Tuning a minibinder against a YolD-like protein

The target, a YolD-like family protein from Alicyclobacillaceae: MRIIDGNIFESMRIILPEHCEAMKRLEKEEKRQPRPVLDEQKIEEMSRVLADAIQDQRYISVIVYKPFGPDRVEIIPEKIDPYSKQLKGKDQEGNMRNIPLTDLIDVE

The starting binder, 69 residues long: SLLEQIEEGIKELKELAEENGSERLRYMYRMAKEMMQAPSGSEEEQRAYYFALAIMLRVMIREVKKQQQ

The predicted pose of the binder on its target:
């Protein structure tokens, strides 16, 4: 039989900073979202929207994968750069945006 | 499958490059071939890489075909 009353130091325990930081890292990693799986139909749809928007020079919403929640970016896409594998476009403030194609999960 | 779609796109890009004699299209074809050969990382990262390649190929081919109109 274990004696629980022998744990009087439990209330006086000092949590070391590195232990707290390790706990935070483990909790954060549990919330990491996997990359979505895109099927053939979705890839075709995204490709059509991108190609048309580049030609028409109109705004689209681009949904960008992030491990802890996607970002939404509004841009006029200008081109796909095959060397850097990026979608290049300009946002509403006129700033150039470069979005890695590997992080592209949707376009609207 | 996704790999079959990519292979078909690369074949189509090669044919377009040969028909047009375009150095830009030949460059795009070489880049696509290289991308097929060397994904690394986790299975998830490799899958994202092939999604990117499929999208790039489809957009480039659509743009080339529209310019030929």

The binder lies mainly along its third helix, against the target's helix from Glu40 to Gln55, the loop before it, and patches around Ile80 and Leu101. Every structure and outcome here is a computer prediction, with nothing measured. Each step makes one swap in the incumbent, the best design so far.

1. Problem: Binder Phe51, in helix 3, packs against target Val37, Leu38 and Ile43. Can you swap phenylalanine 51 to glutamate without losing predicted binding? Solution: No, it drops sharply. No reliable pose emerges, suggesting that this design depends on the ring's hydrophobic packing.

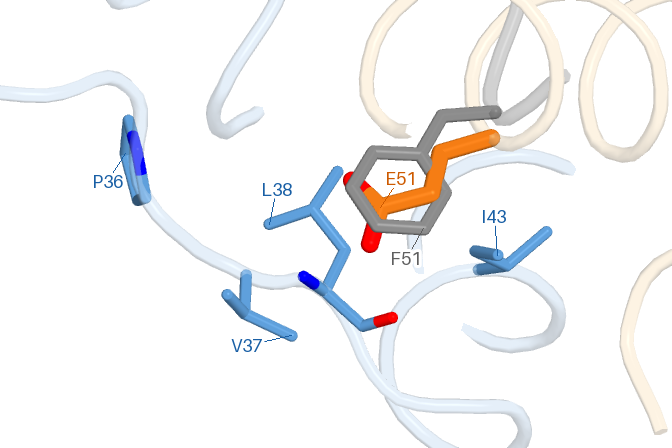
Phenylalanine 51 to glutamate, overlaid on the earlier pose near target Val37, Leu38 and Ile43, with the old side chain gray, the new orange and target residues blue. Here and below, any dashes link polar atoms that lie close in one sampled model; the text follows the consensus of the predictions, so the two can differ.

2. Problem: Binder Ala52, in helix 3, rests on target Leu101 and Thr102. Is alanine 52 to serine predicted to bind more strongly than the incumbent? Solution: No, more weakly. Serine keeps both neighbors, but its hydroxyl probably sheds water without gaining a hydrogen bond.

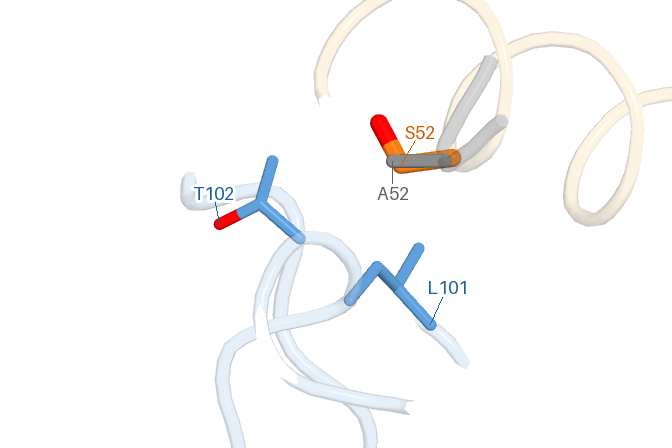
Alanine 52 to serine, beside target Leu101 and Thr102.

3. Problem: Binder Tyr27, in helix 2, only grazes target Tyr83. What is your call on tyrosine 27 to aspartate: keep, cut or indifferent? Solution: Keep; predicted binding improves, and this becomes the incumbent. Aspartate makes no lasting target contact, so the contacts leave the gain unexplained.

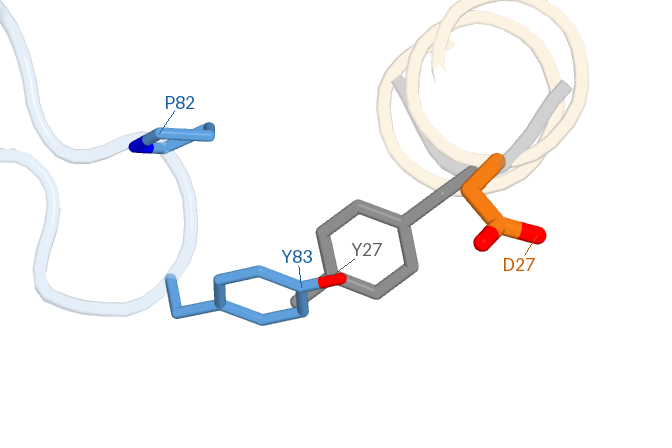
Tyrosine 27 to aspartate, with target Pro82 and Tyr83.

4. Problem: Binder Val59, in helix 3, nestles among target Ser47, Leu50, Ala51 and Ile80. Does computed binding rise after valine 59 to isoleucine? Solution: No, it falls steeply. The binder shifts, leaving isoleucine against target Ala51 and Ile54. The site seems too tight for an extra carbon.

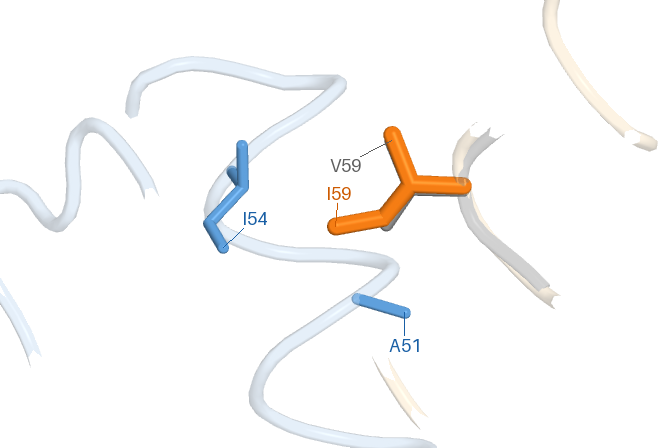
Valine 59 to isoleucine, with the old binder overlaid on the new pose near target Ala51 and Ile54.

5. Problem: Binder Phe51 still spans target Val37, Leu38 and Ile43. Can you order phenylalanine 51 to leucine without risking predicted binding? Solution: No, it likely drops. Leucine reaches target Leu38 and Ile43 but misses Val37, apparently replacing too little of the ring's packing in this design.

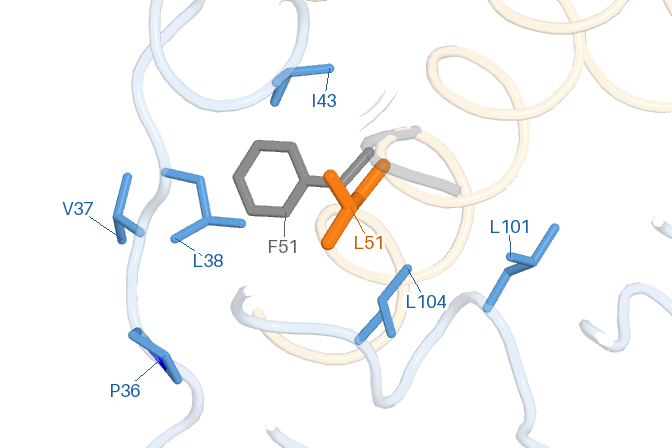
Phenylalanine 51 to leucine, near target Val37, Leu38 and Ile43.

6. Problem: Binder Glu45, in helix 3, brushes target Arg35. Does glutamate 45 to alanine make a stronger binder in the model? Solution: No, a weaker one. Alanine has no steady target contact. The acid may attract the arginine even without a stable salt bridge.

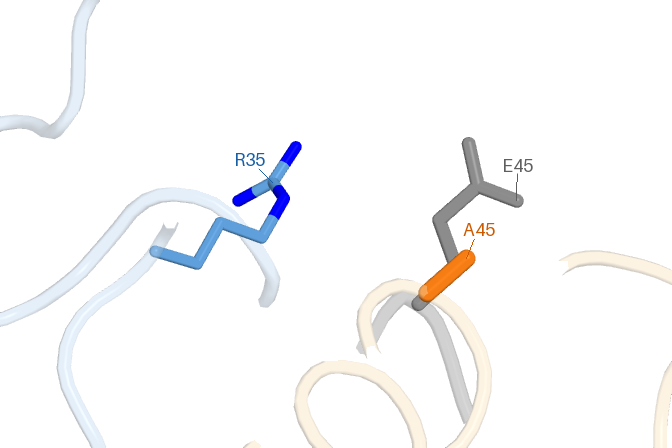
Glutamate 45 to alanine, near target Arg35.

7. Problem: Binder Ile55, in helix 3, only skims target Ile43, Met46, Ser47, Leu50 and Leu104. Keep, cut or indifferent on isoleucine 55 to leucine? Solution: Keep; modelled binding improves, giving a new incumbent. Leucine settles against target Met46, Ser47 and Leu50, probably because branching farther from the backbone fits this surface better. Binder Phe51 also trades target Val37 for Lys42 and Met46, and binder Arg62 gains a hydrogen bond to target Ser47.

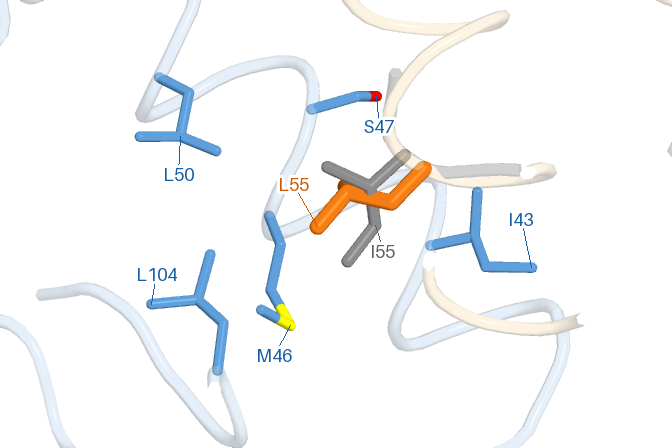
Isoleucine 55 to leucine, among target Ile43, Met46, Ser47, Leu50 and Leu104.

8. Problem: Binder Ala48, in helix 3, lies against target Arg35. Does predicted binding rise after alanine 48 to threonine? Solution: No, it falls. Threonine also reaches target Thr102, but binder Glu44 loses target Pro34 and binder Phe51 loses target Lys42. The branched side chain may wedge the surfaces apart.

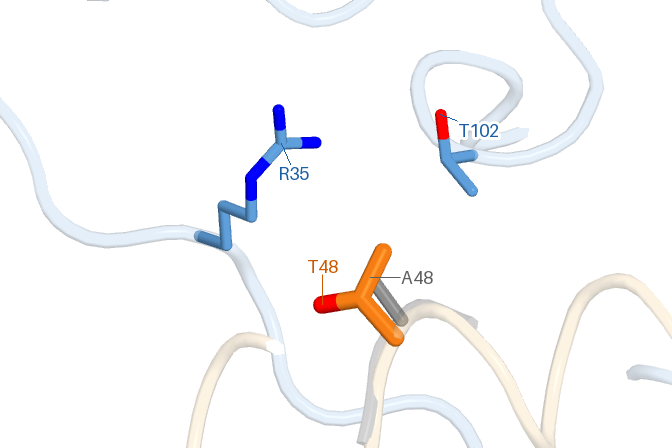
Alanine 48 to threonine, with target Arg35 and Thr102.

9. Problem: Binder Phe51 now touches target Leu38, Lys42, Ile43 and Met46. Can you order phenylalanine 51 to glutamate in this incumbent without losing predicted binding? Solution: Yes, binding should improve, and the variant takes over. Glutamate hydrogen-bonds to the backbone of target Leu38 while packing against Leu38 and Ile43. Binder Arg47 bonds to the backbone of target Arg35, and binder Leu55 reaches target Ile43. Why the reversal from step 1? Leu55 plausibly supplies the hydrophobic anchor now, freeing position 51 for a polar role, though the binder has also acquired Asp27 since then.

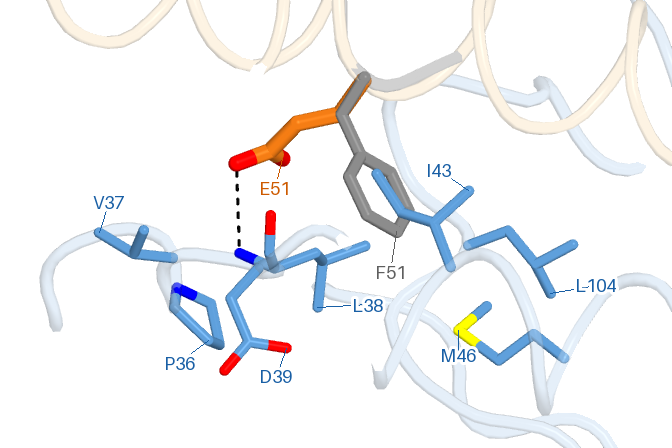
Phenylalanine 51 to glutamate, near target Val37, Leu38, Ile43 and Met46.

10. Problem: Binder Met28, in helix 2, has no regular target partner. Is methionine 28 to isoleucine predicted to outdo the incumbent? Solution: No, they are about equivalent, so the incumbent stays. Isoleucine and binder Met60 pick up target Pro82, while binder Tyr49 loses target Lys85, perhaps an even trade.

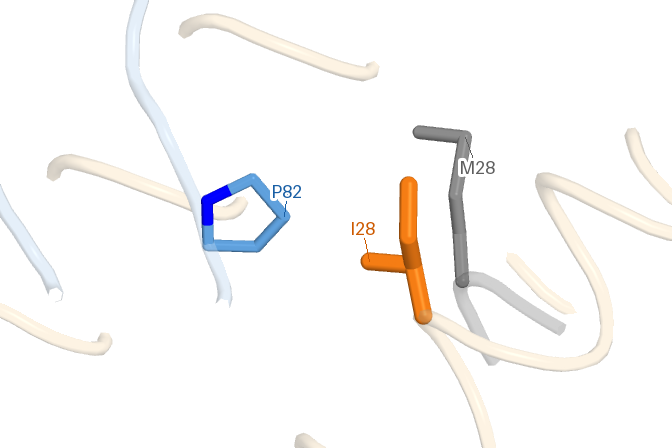
Methionine 28 to isoleucine, beside target Pro82.

11. Problem: Binder Leu2, in helix 1, makes a backbone hydrogen bond to target Glu40. What is your call on leucine 2 to phenylalanine? Solution: Cut; predicted binding worsens. The ring finds target Ile43, but the backbone bonds from binder positions 1 and 2 to target Glu40 disappear. They seem worth more than the added packing.

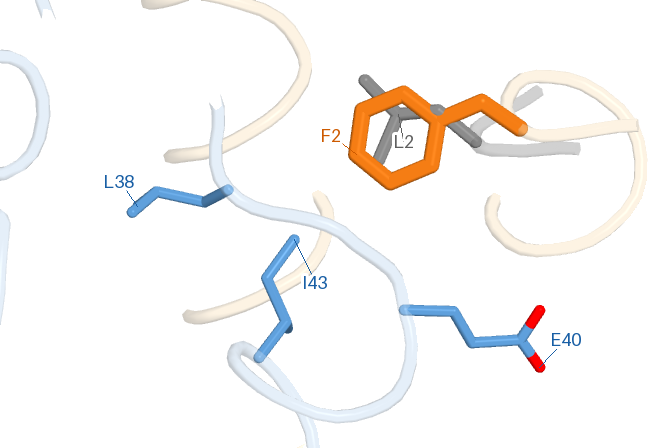
Leucine 2 to phenylalanine, near target Leu38, Glu40 and Ile43.

12. Problem: Binder Met56, in helix 3, covers target Ile80, Pro82 and Leu101. Does computed binding rise after methionine 56 to alanine? Solution: No, it stays about flat, and methionine remains. Alanine retains only target Ile80, but binder Asp27 now meets target Pro82 and hydrogen-bonds to Tyr83, which may compensate.

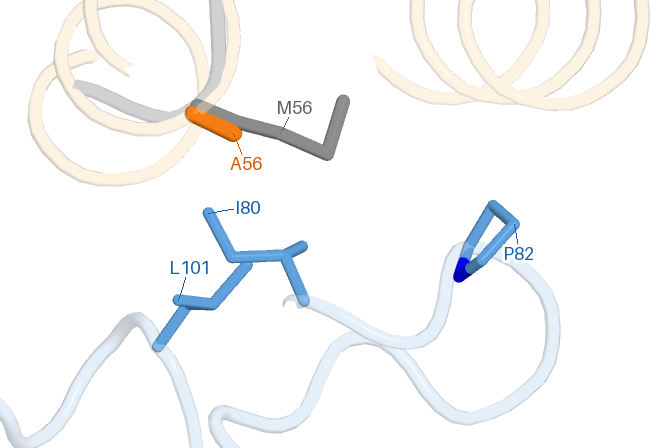
Methionine 56 to alanine, with target Ile80, Pro82 and Leu101.

13. Problem: Binder Lys66, late in helix 3, touches target Ala51, forms a salt bridge with Asp52 and hydrogen-bonds to Gln55. Can you order lysine 66 to alanine without losing predicted binding? Solution: Yes, it should hold steady, though the incumbent stands. Alanine merely grazes target Gln55. The lost bonds probably add little at this edge, where water competes for them.

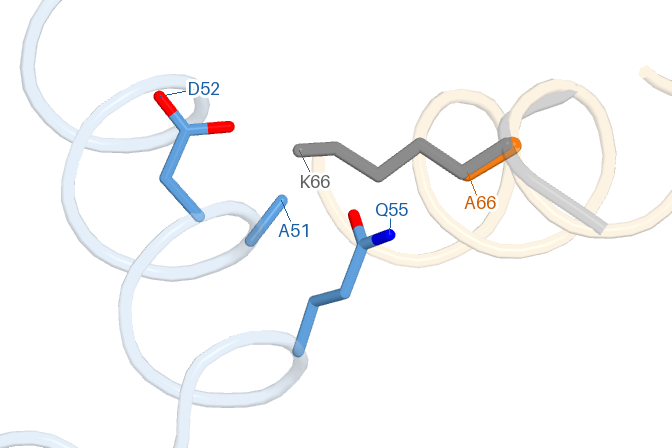
Lysine 66 to alanine, facing target Ala51, Asp52 and Gln55.

14. Problem: Binder Gln5, in helix 1, leans on target Glu40. Does glutamine 5 to alanine make a stronger predicted binder? Solution: No, a comparable one, which is not adopted. Alanine still touches target Glu40, so the glutamine's amide appears dispensable.

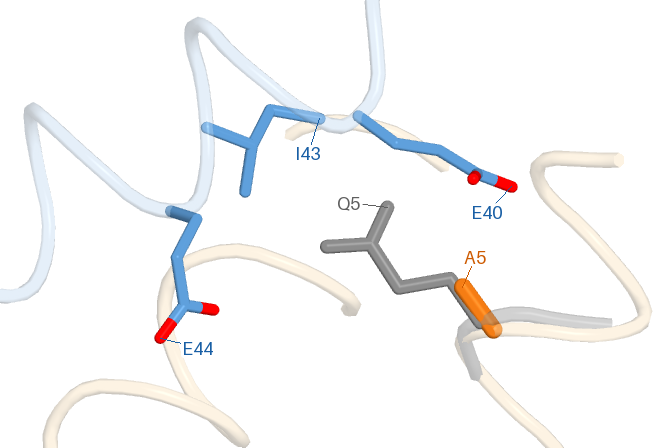
Glutamine 5 to alanine, near target Glu40, Ile43 and Glu44.

15. Problem: Binder Gln5 remains against target Glu40. Keep, cut or indifferent on glutamine 5 to histidine? Solution: Indifferent; modelled binding is about level, so glutamine stays. Histidine keeps target Glu40 and adds a hydrogen bond to target Glu44, but this position seems to contribute little either way.

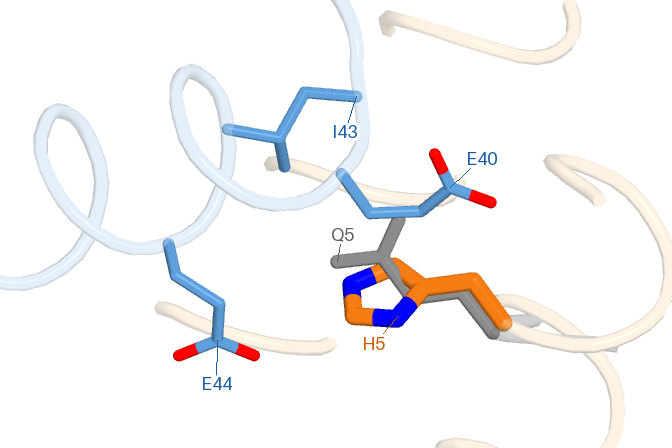
Glutamine 5 to histidine, near target Glu40, Ile43 and Glu44.

16. Problem: Binder Lys66 still engages target Ala51, Asp52 and Gln55. Does predicted binding rise after lysine 66 to histidine? Solution: No, it hardly moves, and lysine is retained. Histidine keeps target Ala51 and the bond to Gln55 but forgoes the salt bridge, again suggesting that the charge pair is optional.

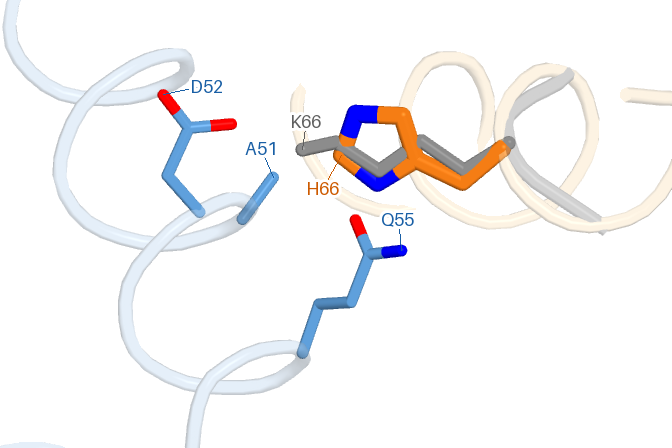
Lysine 66 to histidine, facing target Ala51, Asp52 and Gln55.

17. Problem: Binder Glu63, in helix 3, sits against target Ile54. Can you order glutamate 63 to tryptophan without sacrificing predicted binding? Solution: No, it drops severely. The model finds no convincing pose, so the cause is uncertain, but the bulky ring may not fit.

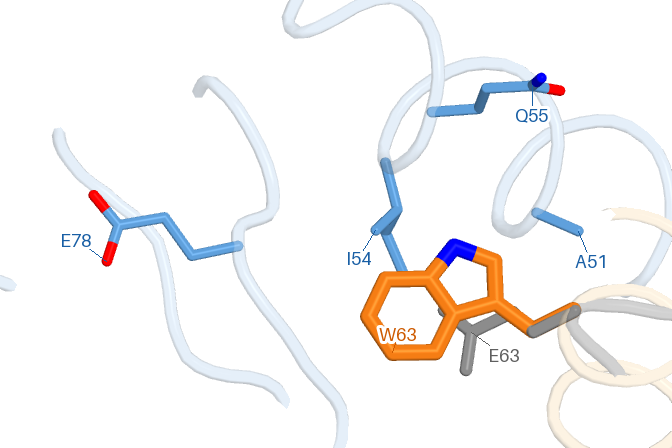
Glutamate 63 to tryptophan, overlaid on the earlier pose near target Ala51, Ile54, Gln55 and Glu78.

The best design comes from step 9 and carries tyrosine 27 to aspartate, isoleucine 55 to leucine and phenylalanine 51 to glutamate. Its interface is confidently modelled, and its predicted binding is far better than the starting design's.

Its sequence: SLLEQIEEGIKELKELAEENGSERLRDMYRMAKEMMQAPSGSEEEQRAYYEALALMLRVMIREVKKQQQ

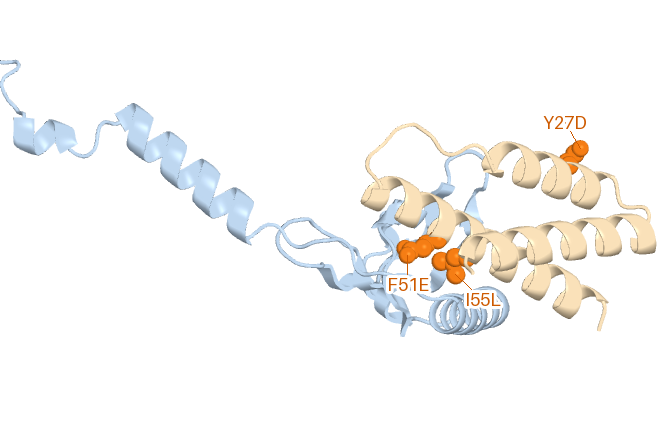
The final complex, with the target pale blue, the binder pale orange and the changed side chains as orange spheres.

What does this target want? The predictions favor a closely fitted hydrophobic center on helix 3: binder Leu55 against target Ile43, Met46, Ser47 and Leu50, binder Val59 against target Ser47, Leu50 and Ile80, and small alanines at binder positions 48 and 52. Position 51 does best as a glutamate bonded to the backbone of target Leu38, but that preference appears only with Leu55 and Asp27 present; earlier, phenylalanine wins.

Around that center, the favored design keeps binder Glu45 near target Arg35, backbone bonds from its first residues to target Glu40, and salt bridges from binder Arg58 and Arg62 to target Glu44, though these arginines go untested. Binder positions 5, 28, 56 and 66 tolerate the swaps tried. The predictions advise against serine at 52, leucine at 51 and extra bulk at 2 or 48, and most strongly against enlarging 59 or 63.